Student: Which surface of the target does the binder cover? The target is a DUF1579 domain-containing protein from Bryopsida, possibly just one domain of it.

Target: MGCNCSKTPPPEEFRKAVGTWRGTNSEGATVTFVLFSEGSFYYARESGSTKVSYQGPINKWSGGNFDSKPCCFCSWHFELDKPVDGPDGLTMEVNGVRLNYAGIPSVIA

Starting 82-residue minibinder: DNDEYNEIIIEVEDDGREYELVISPEDAIDKNTIGAKFYPDGDKDDVLDVLLHKEDGKLTFEEEEDLKEYADILDKMLELIQ

A model of the two together, with the target as the first chain:
């Protein structure tokens, strides 16, 4: 019963998306998204006393959209817009939530 | 240093306690069943084995005797990832 956790690096046009991104969704939850250059991700949202986080390989890219299926139980789909430079720094939408660039890829253990 | 990520980690804090559920692809038994590690204490001093089932697109866990006191939090954790 083998598992395949293949990692696919982001396409060239999304190299600036590598990094840590943080923001607040429409419900007030803090959202953190981290994209690693070798093709893995971390995603977290935190609201009140509840924190949910995921991490895993990125198996497949389609433009700025990617899928992660580390096993047959878990399937995640993320849609990224290209990062945009603005007066308040670099931003990127992740699944419709606008996040601000917060630094190099880092996940607090 | 280590850039490899091949685990699914769910962390929930409830009533001042930290709970963690770790699902690794290596622990898959078949396409509808996977083992997971449940840590009812955030310091990882205790670990309980949890058997997860996928039925009709939903994840459930097999409630063993040692998991009965955690059934509500495990249900909550699985709900958050579905």
């Amino acid at each position: 019963m083998g598992c395949n956790c293949s990692k696919t690096p982001p396409p060239e046009e999304f190299r600036k998306a590598v990094g840590t991104w943080r923001g607040t969704n429409s419900e007030g939850a803090t959202v953190t998204f981290v994209l690693f250059s070798e093709g893995s991700f971390y995603y977290a949202r935190e609201s009140g006393s509840t924190k949910v986080s995921y991490q895993g390989p990125i198996n497949k890219w389609s433009g700025g959209n990617f899928d992660s299926k580390p096993c047959c139980f878990c399937s995640w789909h993320f849609e990224l817009d290209k990062p945009v430079d603005g007066p308040d720094g670099l931003t990127m939408e992740v699944n419709g939530v606008r996040l601000n660039y917060a630094g190099i890829p880092s996940v607090i253990a | 240093d280590n850039d490899e990520y091949n685990e699914i980690i769910i962390e929930v804090e409830d009533d001042g306690r930290e709970y963690e559920l770790v699902i690794s692809p290596e622990d898959a038994i078949d396409k509808n069943t996977i083992g997971a590690k449940f840590y009812p204490d955030g310091d990882k001093d205790d670990v309980l084995d949890v058997l997860l089932h996928k039925e009709d697109g939903k994840l459930t866990f097999e409630e063993e005797e040692d998991l009965k006191e955690y059934a509500d939090i495990l249900d909550k954790m699985l709900e958050l990832i579905q």

Tutor: It covers target strand residues Val52, Gln55 and Trp76, and the loop from Pro70 to Cys74, where binder Ile34, Lys54 and Leu59 gather around target Phe73. All structures and binding effects here are computed predictions, not experimental findings. Each trial makes swaps in the binder and is compared with the template, the best design so far.

Student: What does Y5M+I34M do? Tyr5 rests on target Gln55, and Ile34 on target Phe73.

Tutor: The pair is predicted to be harmless, and the template stays. Met5 only grazes Gln55, while Met34 keeps Phe73 and adds target Cys71, so losses and gains may cancel.

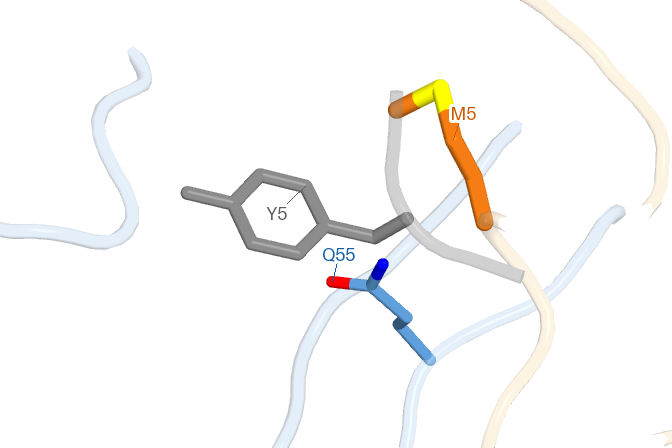
Y5M beside target Gln55, with the old side chain gray, the new one orange and target residues blue. Here and below, any dashes link polar atoms that lie close in one sampled model; the text goes by what most predictions agree on, which may be fewer bonds.

Student: And E13D+I29G+K31R? Glu13 brushes target Ser49, Ile29 target Met1, and Lys31 target Cys72 and Phe73.

Tutor: The ranking hardly moves. Asp13 hydrogen-bonds to Ser49 through its backbone, Gly29 loses contact, and Arg31 remains peripheral. The new bonding brings no evident advantage.

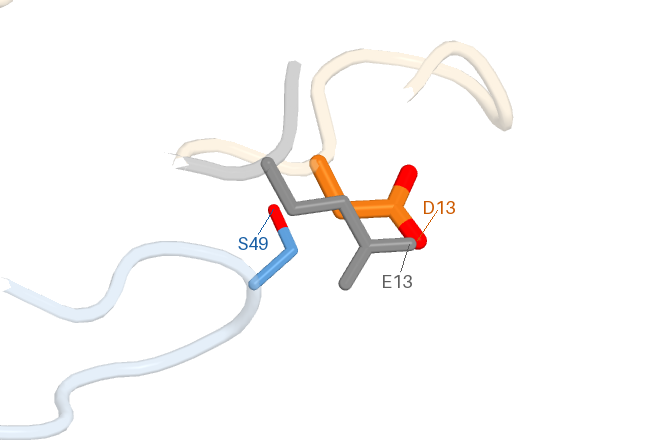
E13D beside target Ser49.

Student: In D3T+I29Y, Asp3 skims target Lys7, and Ile29 target Met1.

Tutor: This ranks level with the template. Thr3 grazes target Gln55 and Tyr29 finds no lasting partner. Binder Asn6 gains target Pro57 as binder Tyr5 leaves Gln55, perhaps an even trade.

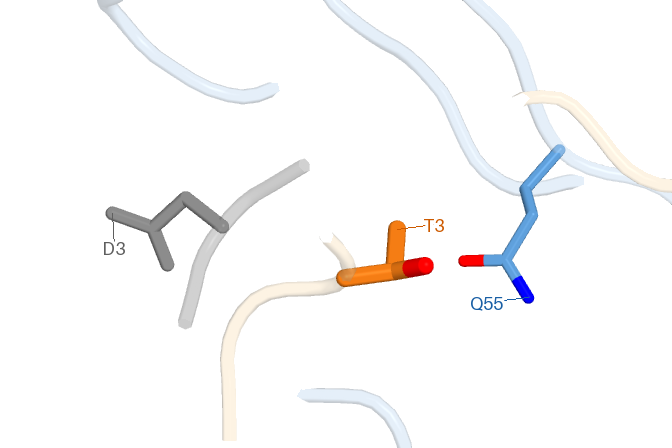
D3T beside target Gln55.

Student: What about E4Y+E11N+L80F? Glu4 has no stable contact, Glu11 brushes target Lys51, and Leu80 lies against target Val52.

Tutor: It ranks higher and becomes the template. The pose shifts: Phe80 meets target Tyr54, while Tyr4 only skims the target. Binder Asn11 and Ile9 pair backbones with target Ser53 and Gln55, and binder Ile10 and Val12 settle on target Tyr54 and Val52. This strand pairing probably explains the gain, though no single swap can be credited.

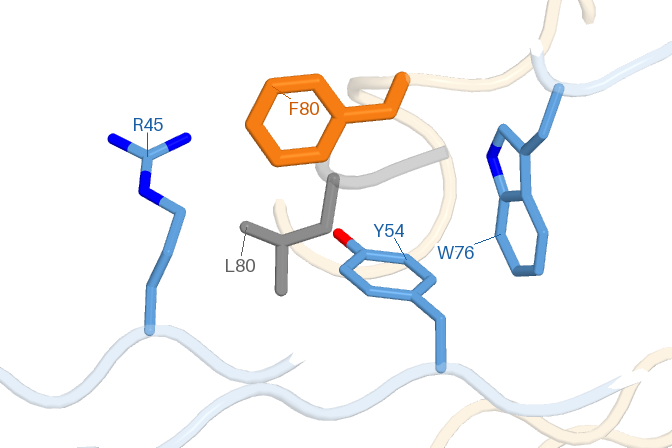
L80F with target Arg45, Tyr54 and Trp76.

Student: Next is I10S+V12K+D30K. Ile10 and Val12 have those new partners, and Asp30 grazes target Phe73.

Tutor: That is predicted to be harmful. In a different pose, Ser10 and Lys12 pair backbones with target Lys51 and Ser49, while Lys30 stays marginal. Losing the hydrophobic side chains may let the strand slip out of register.

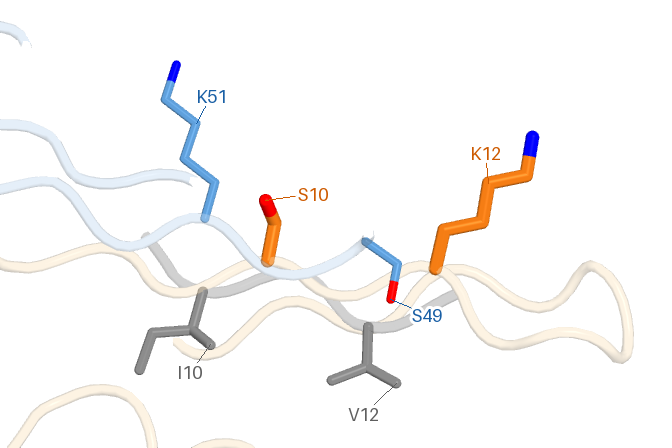
I10S and V12K with target Ser49 and Lys51.

Student: How does D14Y+K54E+F80Y fare? Asp14 hydrogen-bonds to target Thr50, Lys54 to the backbone of target Phe73, and Phe80 touches target Tyr54.

Tutor: It ranks lower, with a shifted pose. Tyr14 and Glu54 both lose those bonds, and Tyr80 moves to target Val52 and Trp76. Glutamate cannot donate to a backbone carbonyl as lysine can, which may be part of the cost.

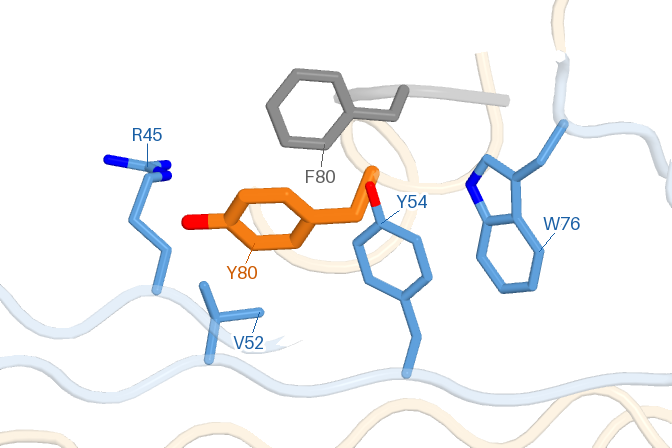
F80Y with target Arg45, Val52, Tyr54 and Trp76.

Student: And I29L alone? Ile29 now has no lasting target contact.

Tutor: The swap is predicted to be harmless. Leu29 has none either, consistent with the tolerance of glycine and tyrosine there.

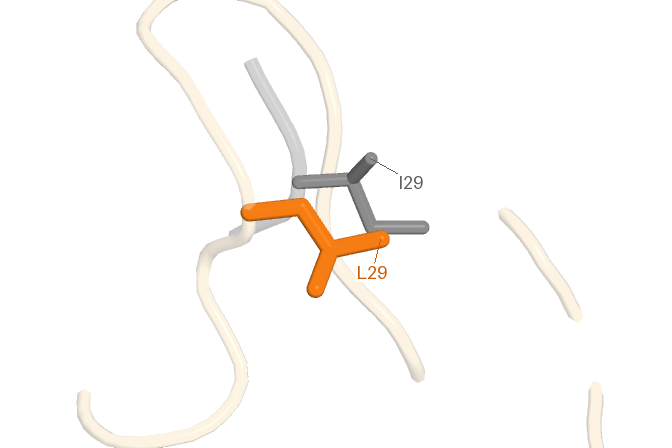
I29L, with no target residue close enough to draw.

Student: Take N6H+I34F+F80Y. Asn6 hydrogen-bonds to the backbone of target Cys5, Ile34 touches target Phe73, and Phe80 target Tyr54.

Tutor: The template ranks higher than this variant. The pose shifts, His6 loses the bond, Phe34 keeps Phe73, and Tyr80 contacts target Val52, Tyr54 and Trp76. Binder Lys54 switches its bond to target Cys72. Tyr80 has now accompanied two declines, making it suspect, but it is never isolated.

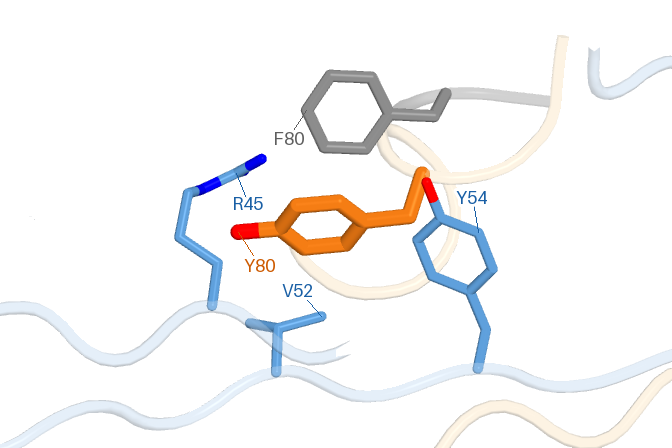
F80Y with target Arg45, Val52 and Tyr54.

Student: What of A28Q+T33S? Ala28 has no regular partner, and Thr33 brushes target Phe73.

Tutor: These swaps are predicted to be helpful and enter the template. Gln28 lies against target Cys72 and Phe73 and hydrogen-bonds to the Cys72 backbone, while Ser33 stays marginal. Glutamine's reach and amide are the likelier cause, though the swaps come together.

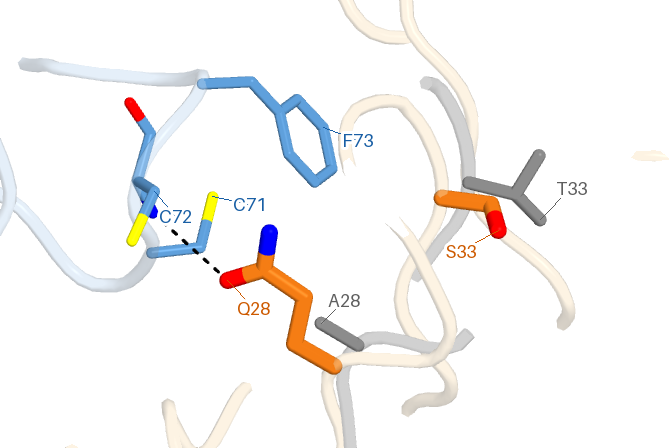
A28Q and T33S with target Cys71, Cys72 and Phe73.

Student: Then V12I+K76R+F80L? Val12 sits on target Val52, the backbone of Lys76 bonds to target Tyr54, and Phe80 now touches target Arg45, Tyr54 and Trp76.

Tutor: The design ranks lower. As the pose shifts, Ile12 loosens from Val52 and Arg76 merely grazes target Thr50. Leu80 moves onto Val52, with a backbone bond to Trp76. Leucine may fill the ring's site poorly.

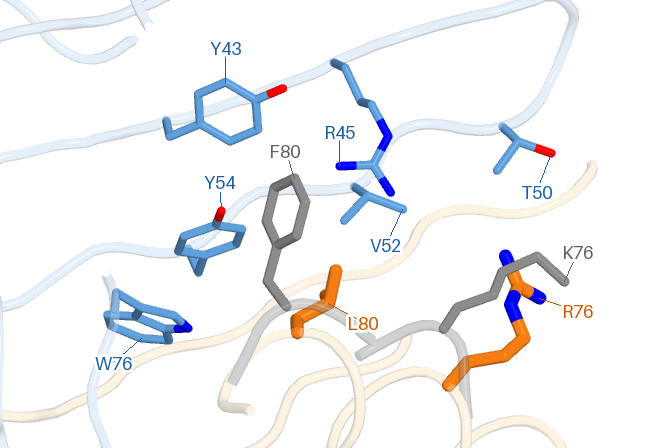
F80L and K76R with target Arg45, Thr50, Val52, Tyr54 and Trp76.

Student: Does Y4F matter? Tyr4 holds no steady contact.

Tutor: It is predicted to be harmless. Phe4 is equally detached, so the hydroxyl seems dispensable. Binder Phe80 leaves target Tyr54 without apparent cost.

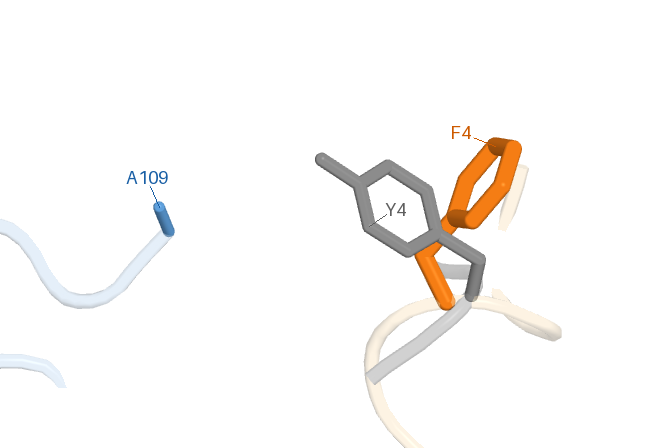
Y4F near target Ala109.

Student: And V12A, where Val12 rests on target Val52?

Tutor: By itself, it is predicted to be harmful. Ala12 still touches Val52, but the pose shifts and binder Ile9 loses its pairing with target Gln55. A larger hydrophobic side chain probably helps seat the whole strand.

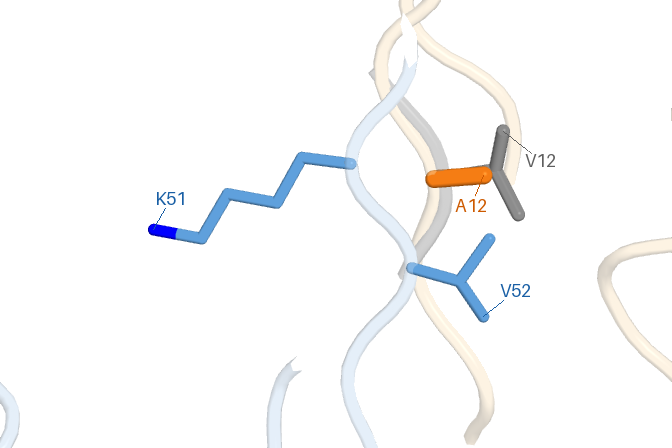
V12A with target Lys51 and Val52.

Student: What about V12I+P25R? Val12 has the same partner, and Pro25 skims target Pro70.

Tutor: It ranks about the same. Ile12 keeps Val52, suggesting that isoleucine alone does not explain the earlier decline. Arg25 reaches target Cys5 and bonds to the backbone of target Lys69, without net benefit.

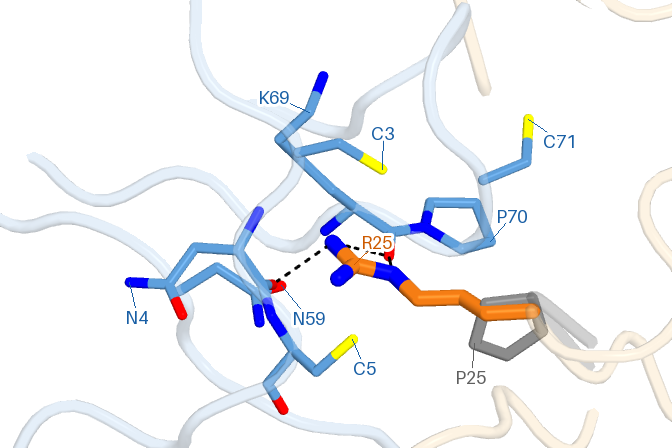
P25R with target Cys5, Lys69 and Pro70.

Student: In E13R+M77I, the backbone of Glu13 pairs with target Lys51, and that of Met77 bonds to target Tyr54.

Tutor: Together they rank lower. Arg13 keeps the pairing and forms a salt bridge with target Glu46, but brings positive charge close to Lys51. Ile77 loses contact, and binder Gln82 unpairs from target Ser75. Either the repulsion or the disturbed C-terminus could be responsible.

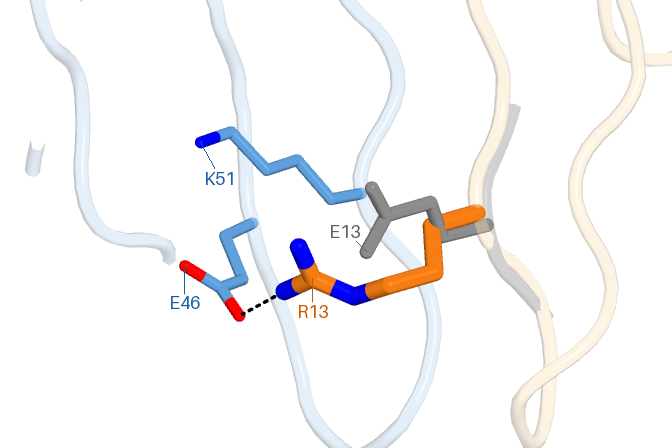
E13R with target Glu46 and Lys51.

Student: How about I8S? Ile8 leans on target Pro70.

Tutor: This one is predicted to be helpful, giving a new template. Ser8 still touches Pro70, and binder Ile81 now reaches it too, while binder Phe80 leaves target Tyr54. The smaller side chain may make room for the binder's tail.

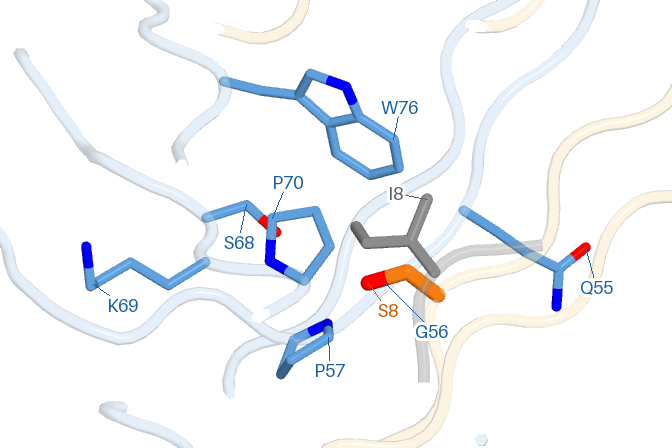
I8S with target Gln55, Pro57, Pro70 and Trp76.

Student: And E7Y+K76L? Glu7 brushes target Gln55, Gly56 and Pro57, and Lys76 now lies on target Val52.

Tutor: The ranking is essentially unchanged. Both new residues keep those contacts, although others rearrange, including those of binder Phe80. Leucine can apparently stand in for lysine's hydrocarbon stem.

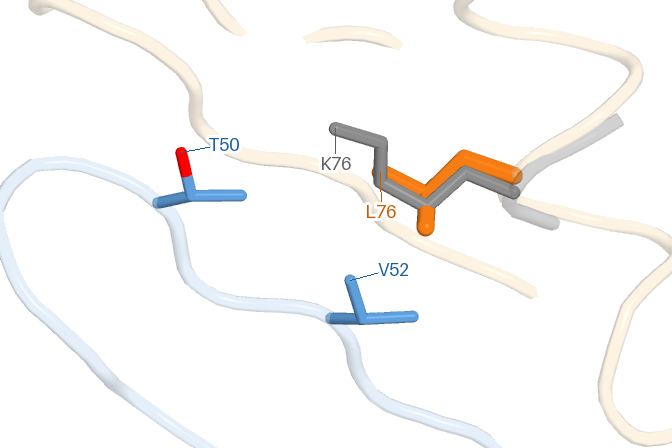
K76L with target Thr50 and Val52.

Student: Consider I10T+I34Y+K54F. Ile10 touches target Tyr54, Ile34 target Cys71 and Phe73, and Lys54 bonds to the Phe73 backbone.

Tutor: This ranks far lower. Thr10 barely reaches Tyr54, and Phe54 contacts the loop but cannot make lysine's bond. Tyr34 bonds to the backbone of target Cys72, while binder Gln28 loses its bond there. Weaker strand packing and a crowded loop may both contribute.

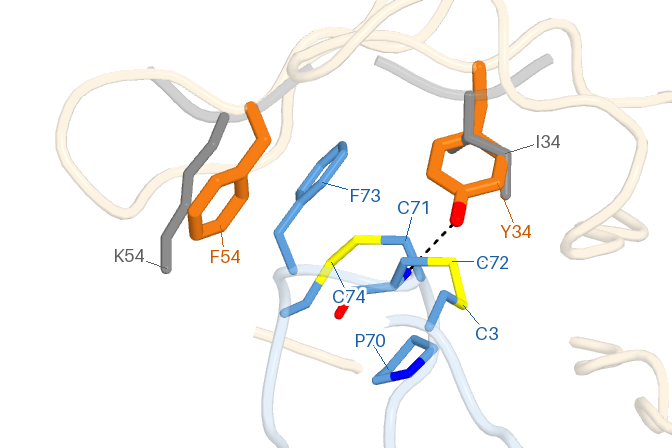
I34Y and K54F with target Cys71, Cys72, Phe73 and Cys74.

Student: What happens with I23G+Q82I? Ile23 rests on target Pro70, and Gln82 pairs backbones with target Ser75.

Tutor: The combination is predicted to be harmful. Ile82 keeps the pairing, but Gly23 loses contact, and binder Leu59 and Ile81 leave target Cys74 and Pro70. Glycine plausibly removes packing and loosens its own strand.

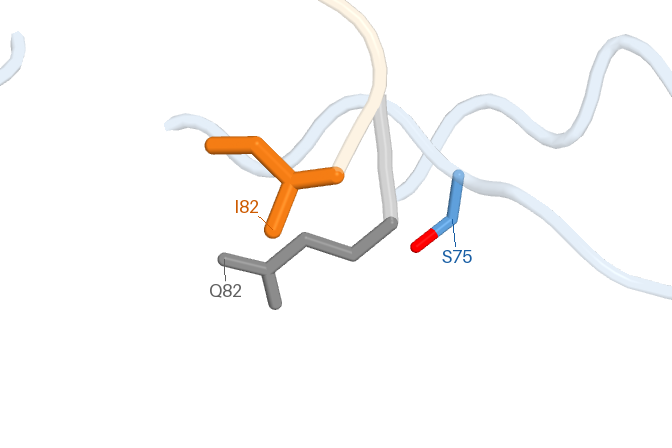
Q82I beside target Ser75.

Student: And S8K+Q28R? Ser8 touches target Pro70, and Gln28 holds target Cys72 and Phe73.

Tutor: They rank far lower. Lys8 spreads across target Pro57, Ser68, Lys69, Pro70 and Trp76, bonding to Ser68, yet binder Ile81 loses Pro70. Arg28 lacks glutamine's bond. That loss and crowding at position 8 probably outweigh the added contacts.

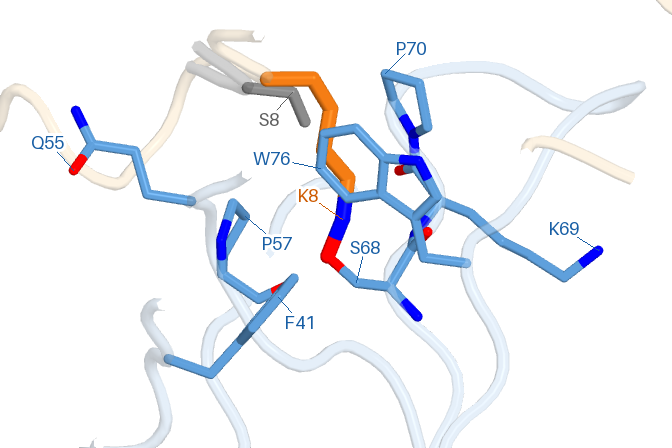
S8K with target Pro57, Ser68, Lys69, Pro70 and Trp76.

Student: Which design comes out best overall?

Tutor: The one carrying E4Y+I8S+E11N+A28Q+T33S+L80F. It ranks far higher than the start, with a confidently predicted interface.

Final binder: DNDYYNESIINVEDDGREYELVISPEDQIDKNSIGAKFYPDGDKDDVLDVLLHKEDGKLTFEEEEDLKEYADILDKMLEFIQ

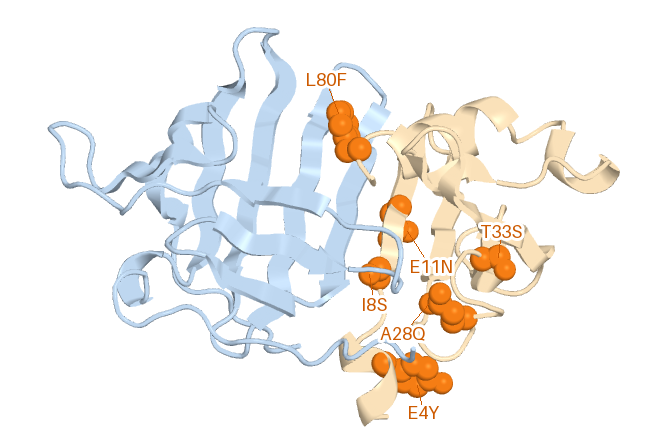
The whole final complex, target pale blue and binder pale orange, with side chains that differ from the start as orange spheres.

Student: So what does this target want from a binder?

Tutor: The predictions favor a paired strand and a grip on the neighboring loop. Binder residues 9, 11, 13 and 15 pair backbones with target Gln55, Ser53, Lys51 and Ser49. Between them, the models favor hydrophobic Ile10 on target Tyr54, valine or isoleucine at 12 on target Val52, and Asp14 bonding to target Thr50.

At the loop, they favor binder Gln28 and Lys54 bonding to the backbone of target Cys72 and Phe73, with aliphatic Ile23, Ile34, Leu59 and Ile81 packing around it. Small Ser8 suits the space by target Pro70, and Phe80, beside target Arg45, ranks above the variants replacing it. Binder position 29 appears tolerant.

The predictions disfavor alanine at 12. Less certainly, because these swaps come in groups, they disfavor polar residues at 10, lysine at 8 or 12, arginine at 13 or 28, glycine at 23, aromatic rings at 34, and losing Lys54.